The target is an antitoxin from Actinomycetes, possibly a single domain of it: MAIFKINPDWEKQLGRAAERAVKSMASDYQTMLDTLAKRYKGRPVSEIKPALQREWKKIGGSITDPELTQYASHISEGIRIQMKTK

The starting binder is a nanobody: QVQLVESGGGLVQPGGSLRLSCVASGFSGETYLGRVMGWFRQAPGKEREGLSLIVAGISADTSYSDSVKGRFTISRDNAKNTVYLQMNSLKPEDTAVYYCVAYVVLPNSSAYYWGQGTQVTVSS

Here is the predicted structure of the unmutated complex.
């Protein structure tokens, strides 16, 4: 028989797991963006957008406009994107 | 608007199995980095208790409460925005309303969502 009760510790643990996931996701996204920046510098935005969407989905997220076009433009111009996950 | 919809509950005999699903919707047109998903339950007259969580990133880290470890398995299908709870070796003590929860990571914020729940009844 389960005797567990819902309590603040389980909610804290879920919040900590979310914080750990945020840090891990930020790292994964930063690595992916830096890789795309090297690979696609100088390439047309139209070529970069589907690659960016595909790689973003592999990590578990989704990217749409305006971020999709903005990030693809930075990649084309060789401007480094830094991820923020407050 | 983001919604979590649980399904798969019902009546089952002791020793039986059920598979719960939680479909997340309303993310269309939004940029996000990922989700931490989980399952809670609340039995009549008892406090809500946490059961399991899973990280929807490259690594699918999971955790379980001791009461369900070895019997319940959490899993995901990121393409379908769905999280599952496979419940085996069910006992009458597992009778409860089962809730899905999501912590969604956005570029500049985060959001926390609950489903409406699905009833699981284990009875002979």
């Amino acid at each position: 028989m389960a005797i567990f009760k819902i309590n603040p510790d389980w909610e804290k643990q879920l919040g900590r797991a979310a914080e750990r996931a945020v840090k891990s996701m930020a790292s994964d996204y930063q690595t992916m963006l830096d890789t795309l920046a090297k690979r696609y510098k100088g390439r047309p935005v139209s070529e970069i957008k589907p690659a960016l969407q595909r790689e973003w989905k592999k990590i578990g997220g989704s990217i749409t406009d305006p971020e999709l076009t903005q990030y693809a433009s930075h990649i084309s111009e060789g401007i480094r994107i830094q991820m923020k996950t407050k | 608007q983001v919604q979590l919809v649980e399904s798969g509950g019902g009546l089952v005999q002791p020793g039986g199995s059920l598979r719960l699903s939680c479909v997340a919707s309303g993310f269309s047109g939004e940029t996000y980095l990922g989700r931490v998903m989980g399952w809670f339950r609340q039995a009549p007259g008892k406090e809500r208790e946490g059961l399991s969580l899973i990280v929807a990133g490259i690594s699918a880290d999971t955790s379980y409460s001791d009461s369900v470890k070895g019997r319940f398995t959490i899993s995901r299908d990121n393409a379908k925005n769905t999280v599952y709870l496979q419940m085996n070796s069910l006992k009458p003590e597992d009778t409860a309303v089962y809730y899905c929860v999501a912590y969604v990571v956005l570029p500049n914020s985060s959001a926390y969502y609950w489903g409406q729940g699905t009833q699981v009844t284990v009875s002979s």

All structures and binding effects described here are computed, and none has been measured.

What happens when the binder's CDR1 loop takes the substitutions E30N and L33A? They are expected to hurt, so the starting design remains the template, the best design so far. Its L33 rests against target W56, while its E30 only grazes the target. The variant cannot be placed reliably, but alanine may be too short to reach the tryptophan.

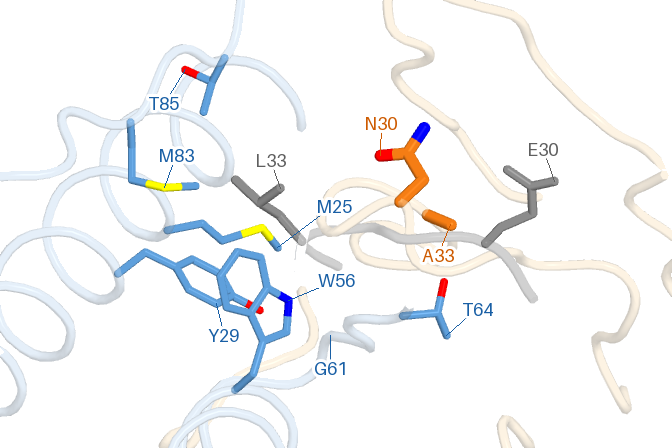
E30N and L33A are laid onto the earlier pose near target Y29, W56 and T64, with old side chains gray, new ones orange and target residues blue. The close-ups each come from a single predicted structure, whose polar contacts are dashed; only those that persist from model to model count as bonds in the text.

How does L33Y fare, together with G57D and D61T in CDR2 and V105P in CDR3? This variant is a far poorer predicted binder, with no dependable pose. Tyrosine might crowd the space beside target W56, and proline might distort the loop where binder V105 meets target V22.

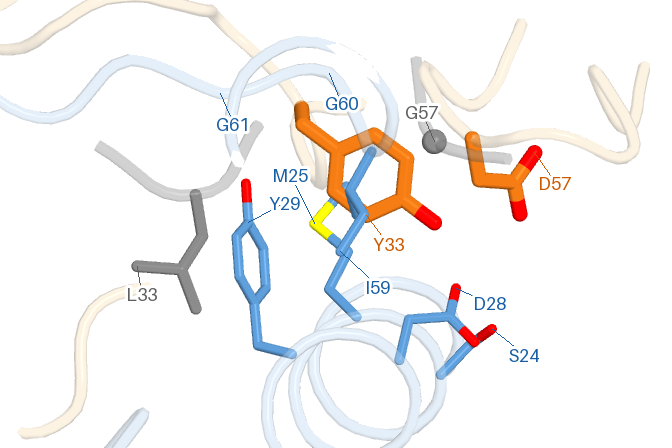
L33Y and G57D are overlaid on the earlier pose near target M25, Y29 and I59.

What about one substitution in each loop, T31Y, I58R and P107Y? The modelled interaction gets weaker. Binder T31 hydrogen-bonds to target T64 and E67, and tyrosine gives up both bonds, a plausible cost despite new packing against target W56. In the shifted pose, binder R58 keeps target I59 but loses D28, and binder Y107 only brushes target Y71.

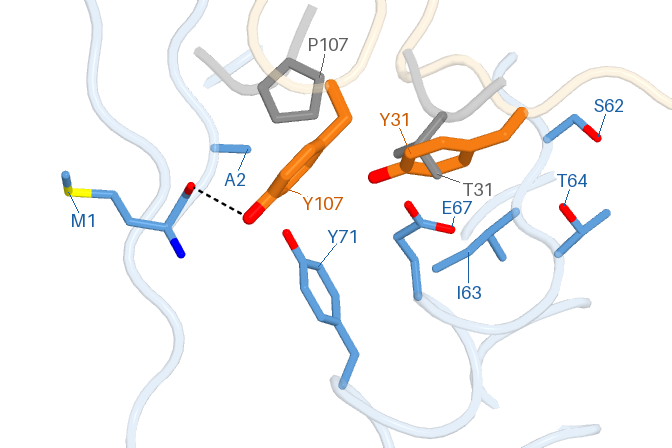
T31Y and P107Y appear with target T64, E67 and Y71.

Suppose two phenylalanines come in, as Y32F and I58F? The pair is predicted to diminish binding. In the template, Y32 lies along target G61 and S62, and I58 against target D28 and I59. Phenylalanine could in principle keep the backbone hydrogen bonds of Y32, and without a trustworthy pose the cause remains open.

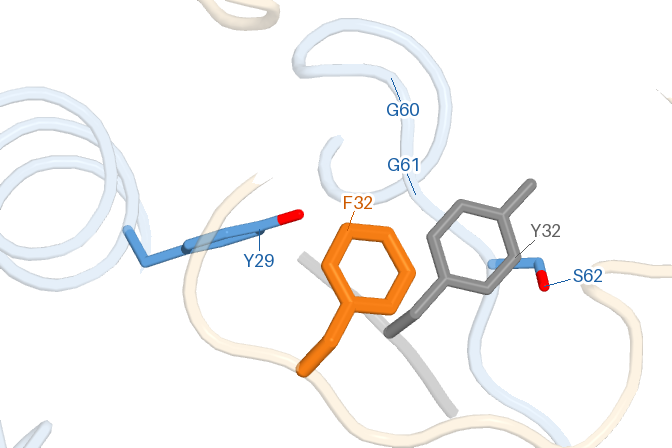
Y32F is shown beside target G61 and S62.

Where do L33P, L53I and I58L lead? They are predicted to be very damaging, and no clear pose emerges. The CDR2 changes are conservative, though isoleucine reshapes the side chain facing target L14 and A17. Proline is the likelier culprit, since it constrains the backbone where binder L33 hydrogen-bonds to target Y29.

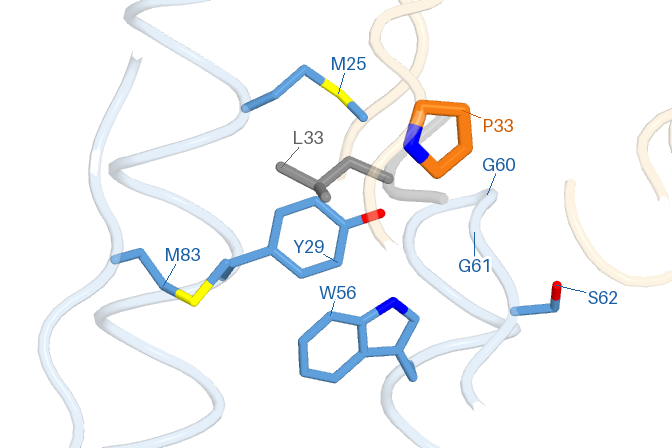
L33P is drawn with target Y29, W56 and M83.

And if G29L, G57I, Y103V and P107W are combined? The modelled interaction gets much weaker, and its geometry is uncertain. Two binder glycines at the edge of the interface gain bulk, as does position 107, while the ring that meets target A18 disappears. Any of these could be responsible.

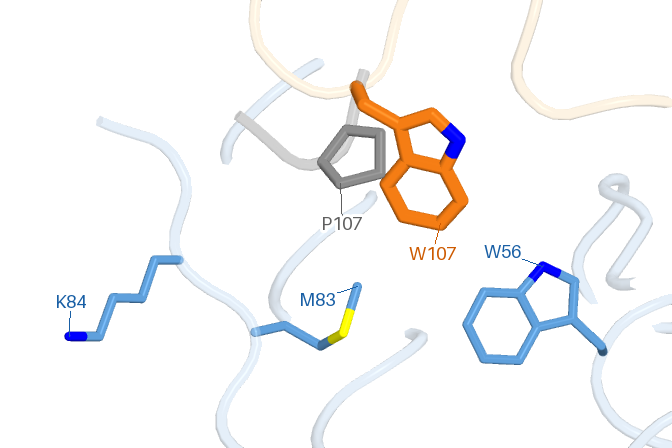
P107W is shown near target W56, M83 and K84.

What comes of reworking CDR1 with Y32S, G34Q and V36M? The set is expected to hurt. Locally it looks attractive: serine adds hydrogen bonds to target S62, and both glutamine and methionine reach target M25. However, the pose moves, and binder V101 and V105 lose target L14 and V22, which may outweigh the gains.

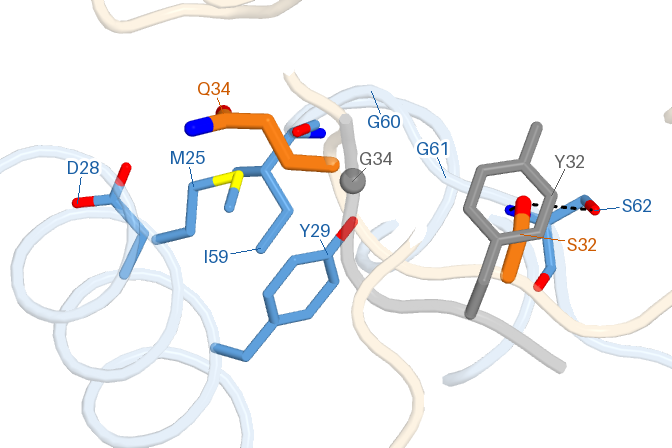
Y32S and G34Q appear among target M25, Y29 and S62.

How do P107L and Y112E, both in CDR3, affect the design? They are predicted to boost binding greatly, and this variant becomes the template. Where proline has no stable contact, leucine lies against target W56 and E67, probably a good nonpolar match for the tryptophan ring. Glutamate trades tyrosine's contact with target L14 for a hydrogen bond to the backbone of target K5. The pose also shifts, bringing binder L53 onto target W10 and A18, and neither substitution can be credited alone.

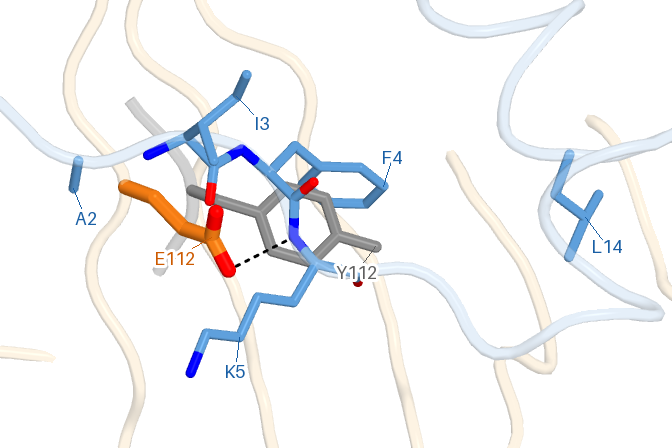
Y112E is drawn with target F4, K5 and L14.

What do E30I, L33I and I58R do to this template? They are predicted to be tolerated, with no clear gain, and are not kept. Binder I30 adds a backbone hydrogen bond to target S62. Binder I33 exchanges target W56 for F4 while holding Y29 and M83, and binder R58 stays against target I59. These trades seem to balance.

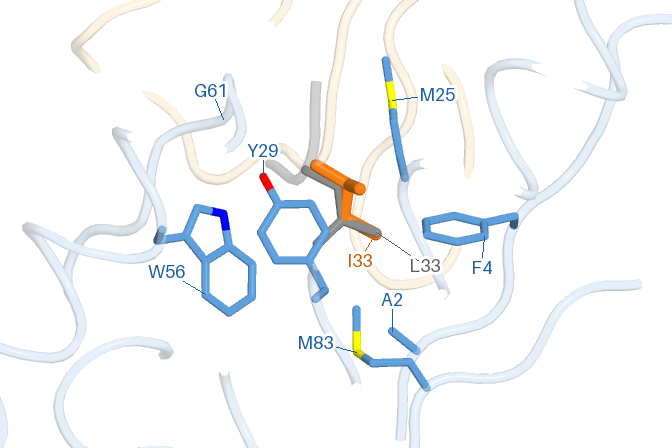
L33I sits among target F4, Y29, W56 and M83.

What follows from G34P, L53Y, V101N and S109F? The result is a much poorer predicted binder that lacks a reliable pose. Binder L53 nestles among target W10, L14 and A18, where tyrosine may not fit, and proline could strain CDR1. Binder V101 and S109 have no lasting contacts to lose.

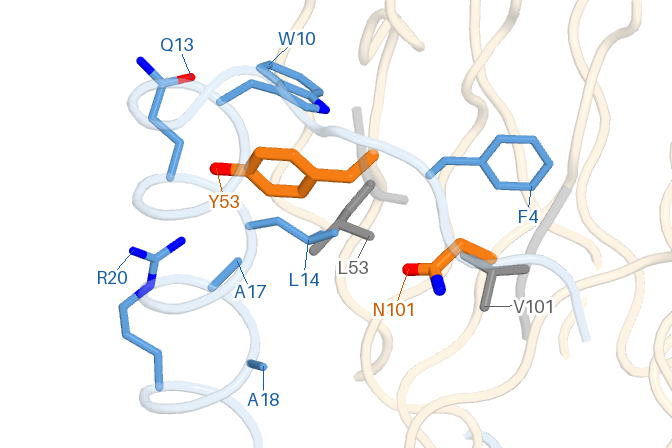
L53Y and V101N are shown with target W10, L14 and A18.

Which way do G57N and Y103L move things? They are expected to help, and both enter the template. Asparagine reaches a target loop that glycine only skims, touching I59 and G60 and hydrogen-bonding to the I59 backbone, a natural partner for an amide. Leucine meets target W10 in place of the F4 and V22 contacted by tyrosine.

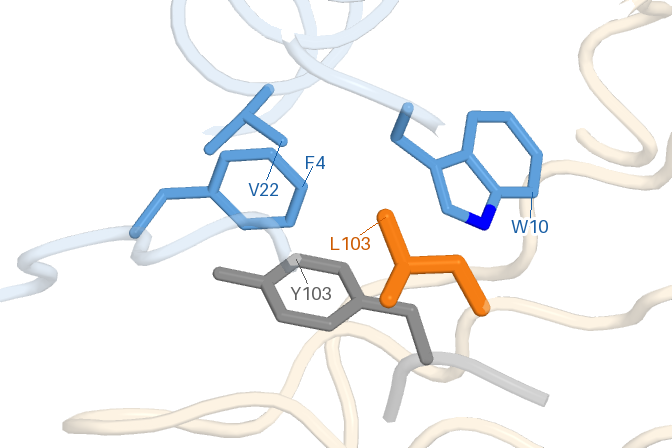
Y103L appears beside target F4, W10 and V22.

Now what if N57G is paired with E112Q? The modelled interaction gets far weaker. Glycine makes a backbone hydrogen bond with target I59 but lacks asparagine's packing. Binder E112 hydrogen-bonds to target N7 in the template, whereas glutamine finds no steady partner in the shifted pose. Both losses probably count.

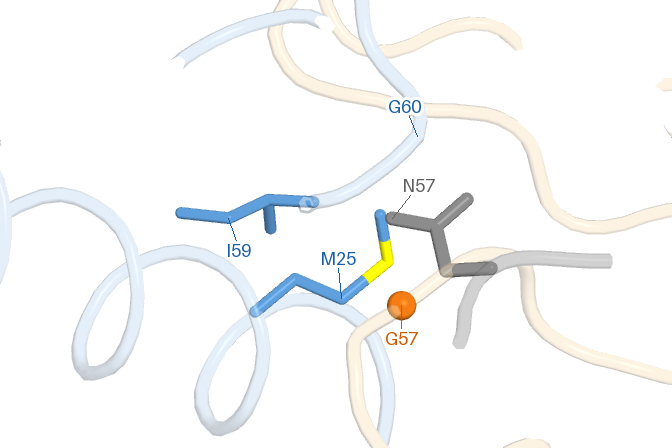
N57G is drawn near target M25, I59 and G60.

How does the hydrophobic set R35I, V36W, L53F and S110F perform? It is predicted to be damaging. Binder F53 keeps only target L14 from leucine's broad patch, W36 loses target W10, and F110 loses serine's contacts with target F4 and K5. Binder position 35 stays peripheral. The large rings appear to be the wrong shape here.

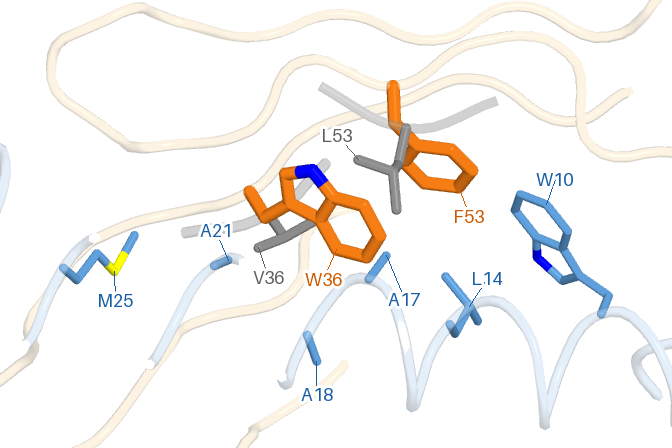
L53F and V36W are shown against target W10, L14 and A18.

What is the effect of E30I, V36I, S59R and N108D? The combination is predicted to be advantageous and is carried forward. Binder R59, unlike the serine before it, engages the target helix, forming a salt bridge with D28 and a hydrogen bond to S24. Binder I36 leaves target W10 for the nonpolar A18, A21 and M25. Binder I30 again bonds through its backbone to target S62, while D108 remains marginal. The charge pairing and helix packing are plausible sources of the gain.

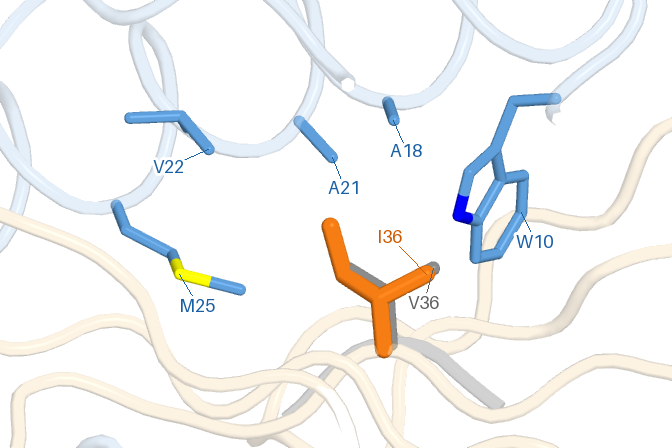
V36I is pictured with target W10, A18, A21 and M25.

What happens when CDR3 grows through V105L and L107Y? Predicted binding diminishes sharply. Tyrosine retains target Y71 but loses W56 and E67, and the new leucine holds target V22 and M25 but loses F4. The salt bridge from binder framework residue R48 to target D9 also goes, suggesting that the extra bulk disturbs the wider fit.

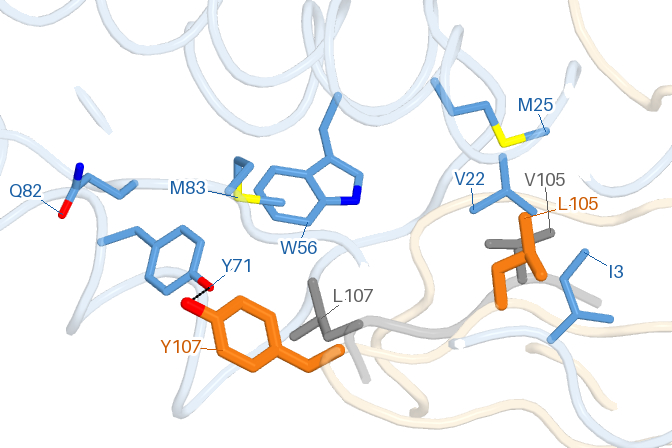
L107Y and V105L appear with target V22, M25, W56 and Y71.

And V55T, D61I and S110I? This variant is a better predicted binder and becomes the template. Each position goes from little or no contact to real packing: T55 against target M25, I61 against target A21, and I110 against target F4. Covering these nonpolar side chains may explain the improvement.

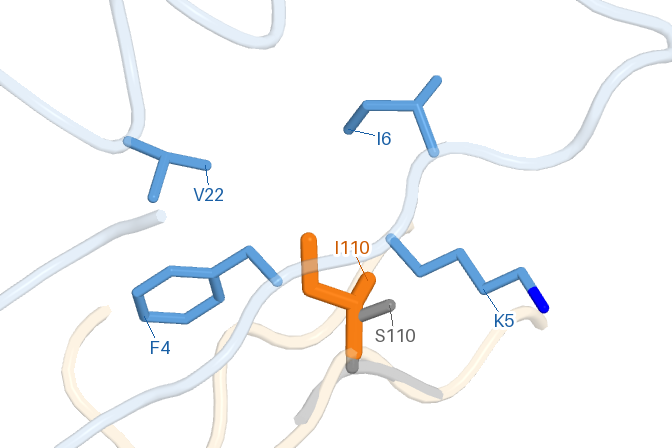
S110I is shown near target F4, K5 and I6.

What do two leucines in CDR1, I30L and R35L, bring? They are expected to hurt. Binder position 30 loses its backbone hydrogen bond to target S62, position 35 still only grazes target M25, and binder T55 slips off that methionine. New hydrogen bonds appear elsewhere, so the contacts explain this only partly.

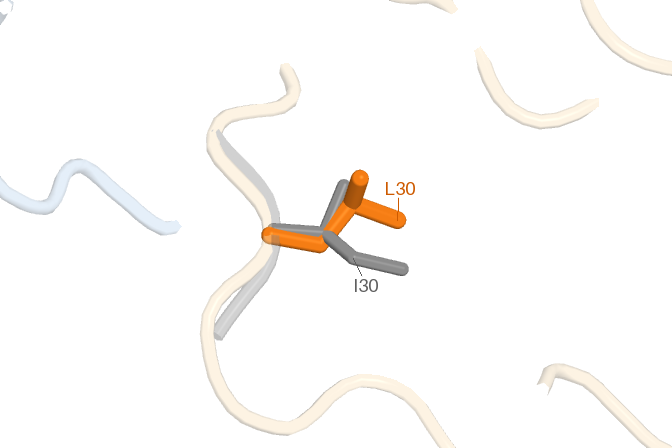
I30L is shown with no target residue close enough to draw.

How does the design respond to S109G and I110T in CDR3? The modelled interaction is about unchanged, and the template stays. Binder position 109 remains at the fringe, and threonine gives up isoleucine's packing against target F4. That contact therefore seems dispensable.

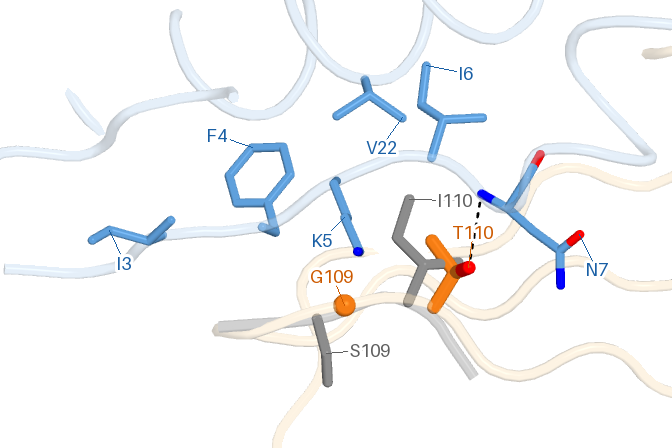
I110T and S109G are drawn beside target I3, F4, K5 and I6.

The best design overall carries E30I, V36I, V55T, G57N, S59R, D61I, Y103L, P107L, N108D, S110I and Y112E. It is a far better predicted binder than the start, with a confidently modelled interface.

Its sequence is: QVQLVESGGGLVQPGGSLRLSCVASGFSGITYLGRIMGWFRQAPGKEREGLSLITANIRAITSYSDSVKGRFTISRDNAKNTVYLQMNSLKPEDTAVYYCVALVVLLDSIAEYWGQGTQVTVSS

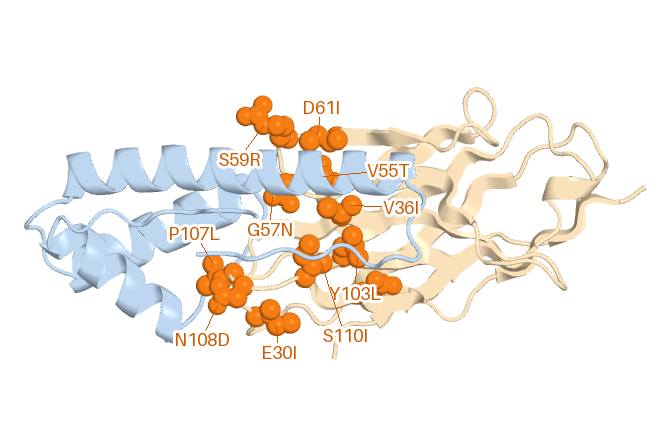
The final complex has the target in pale blue and the binder in pale orange, with side chains that differ from the start as orange spheres.

What, then, does this target want from a binder? The predictions favor medium-sized aliphatic side chains on its nonpolar surfaces: L33 and L107 around target W56, L53 and L103 on target W10, and I36, I61 and V105 along the target helix from A18 to M25. Around these they favor well-placed polar contacts: T31 with target T64 and E67, the Y32 backbone with target S62, N57 beside target I59, E112 with target N7, and the arginines R48 and R59 opposite target D9 and D28.

Because the substitutions come in groups, lessons about single positions are inferences. With that caution, the predictions argue against aromatic rings at binder positions 31, 36, 53 and 107, proline at 33, 34 or 105, a much smaller or larger residue at 33, and giving up N57 and E112 together.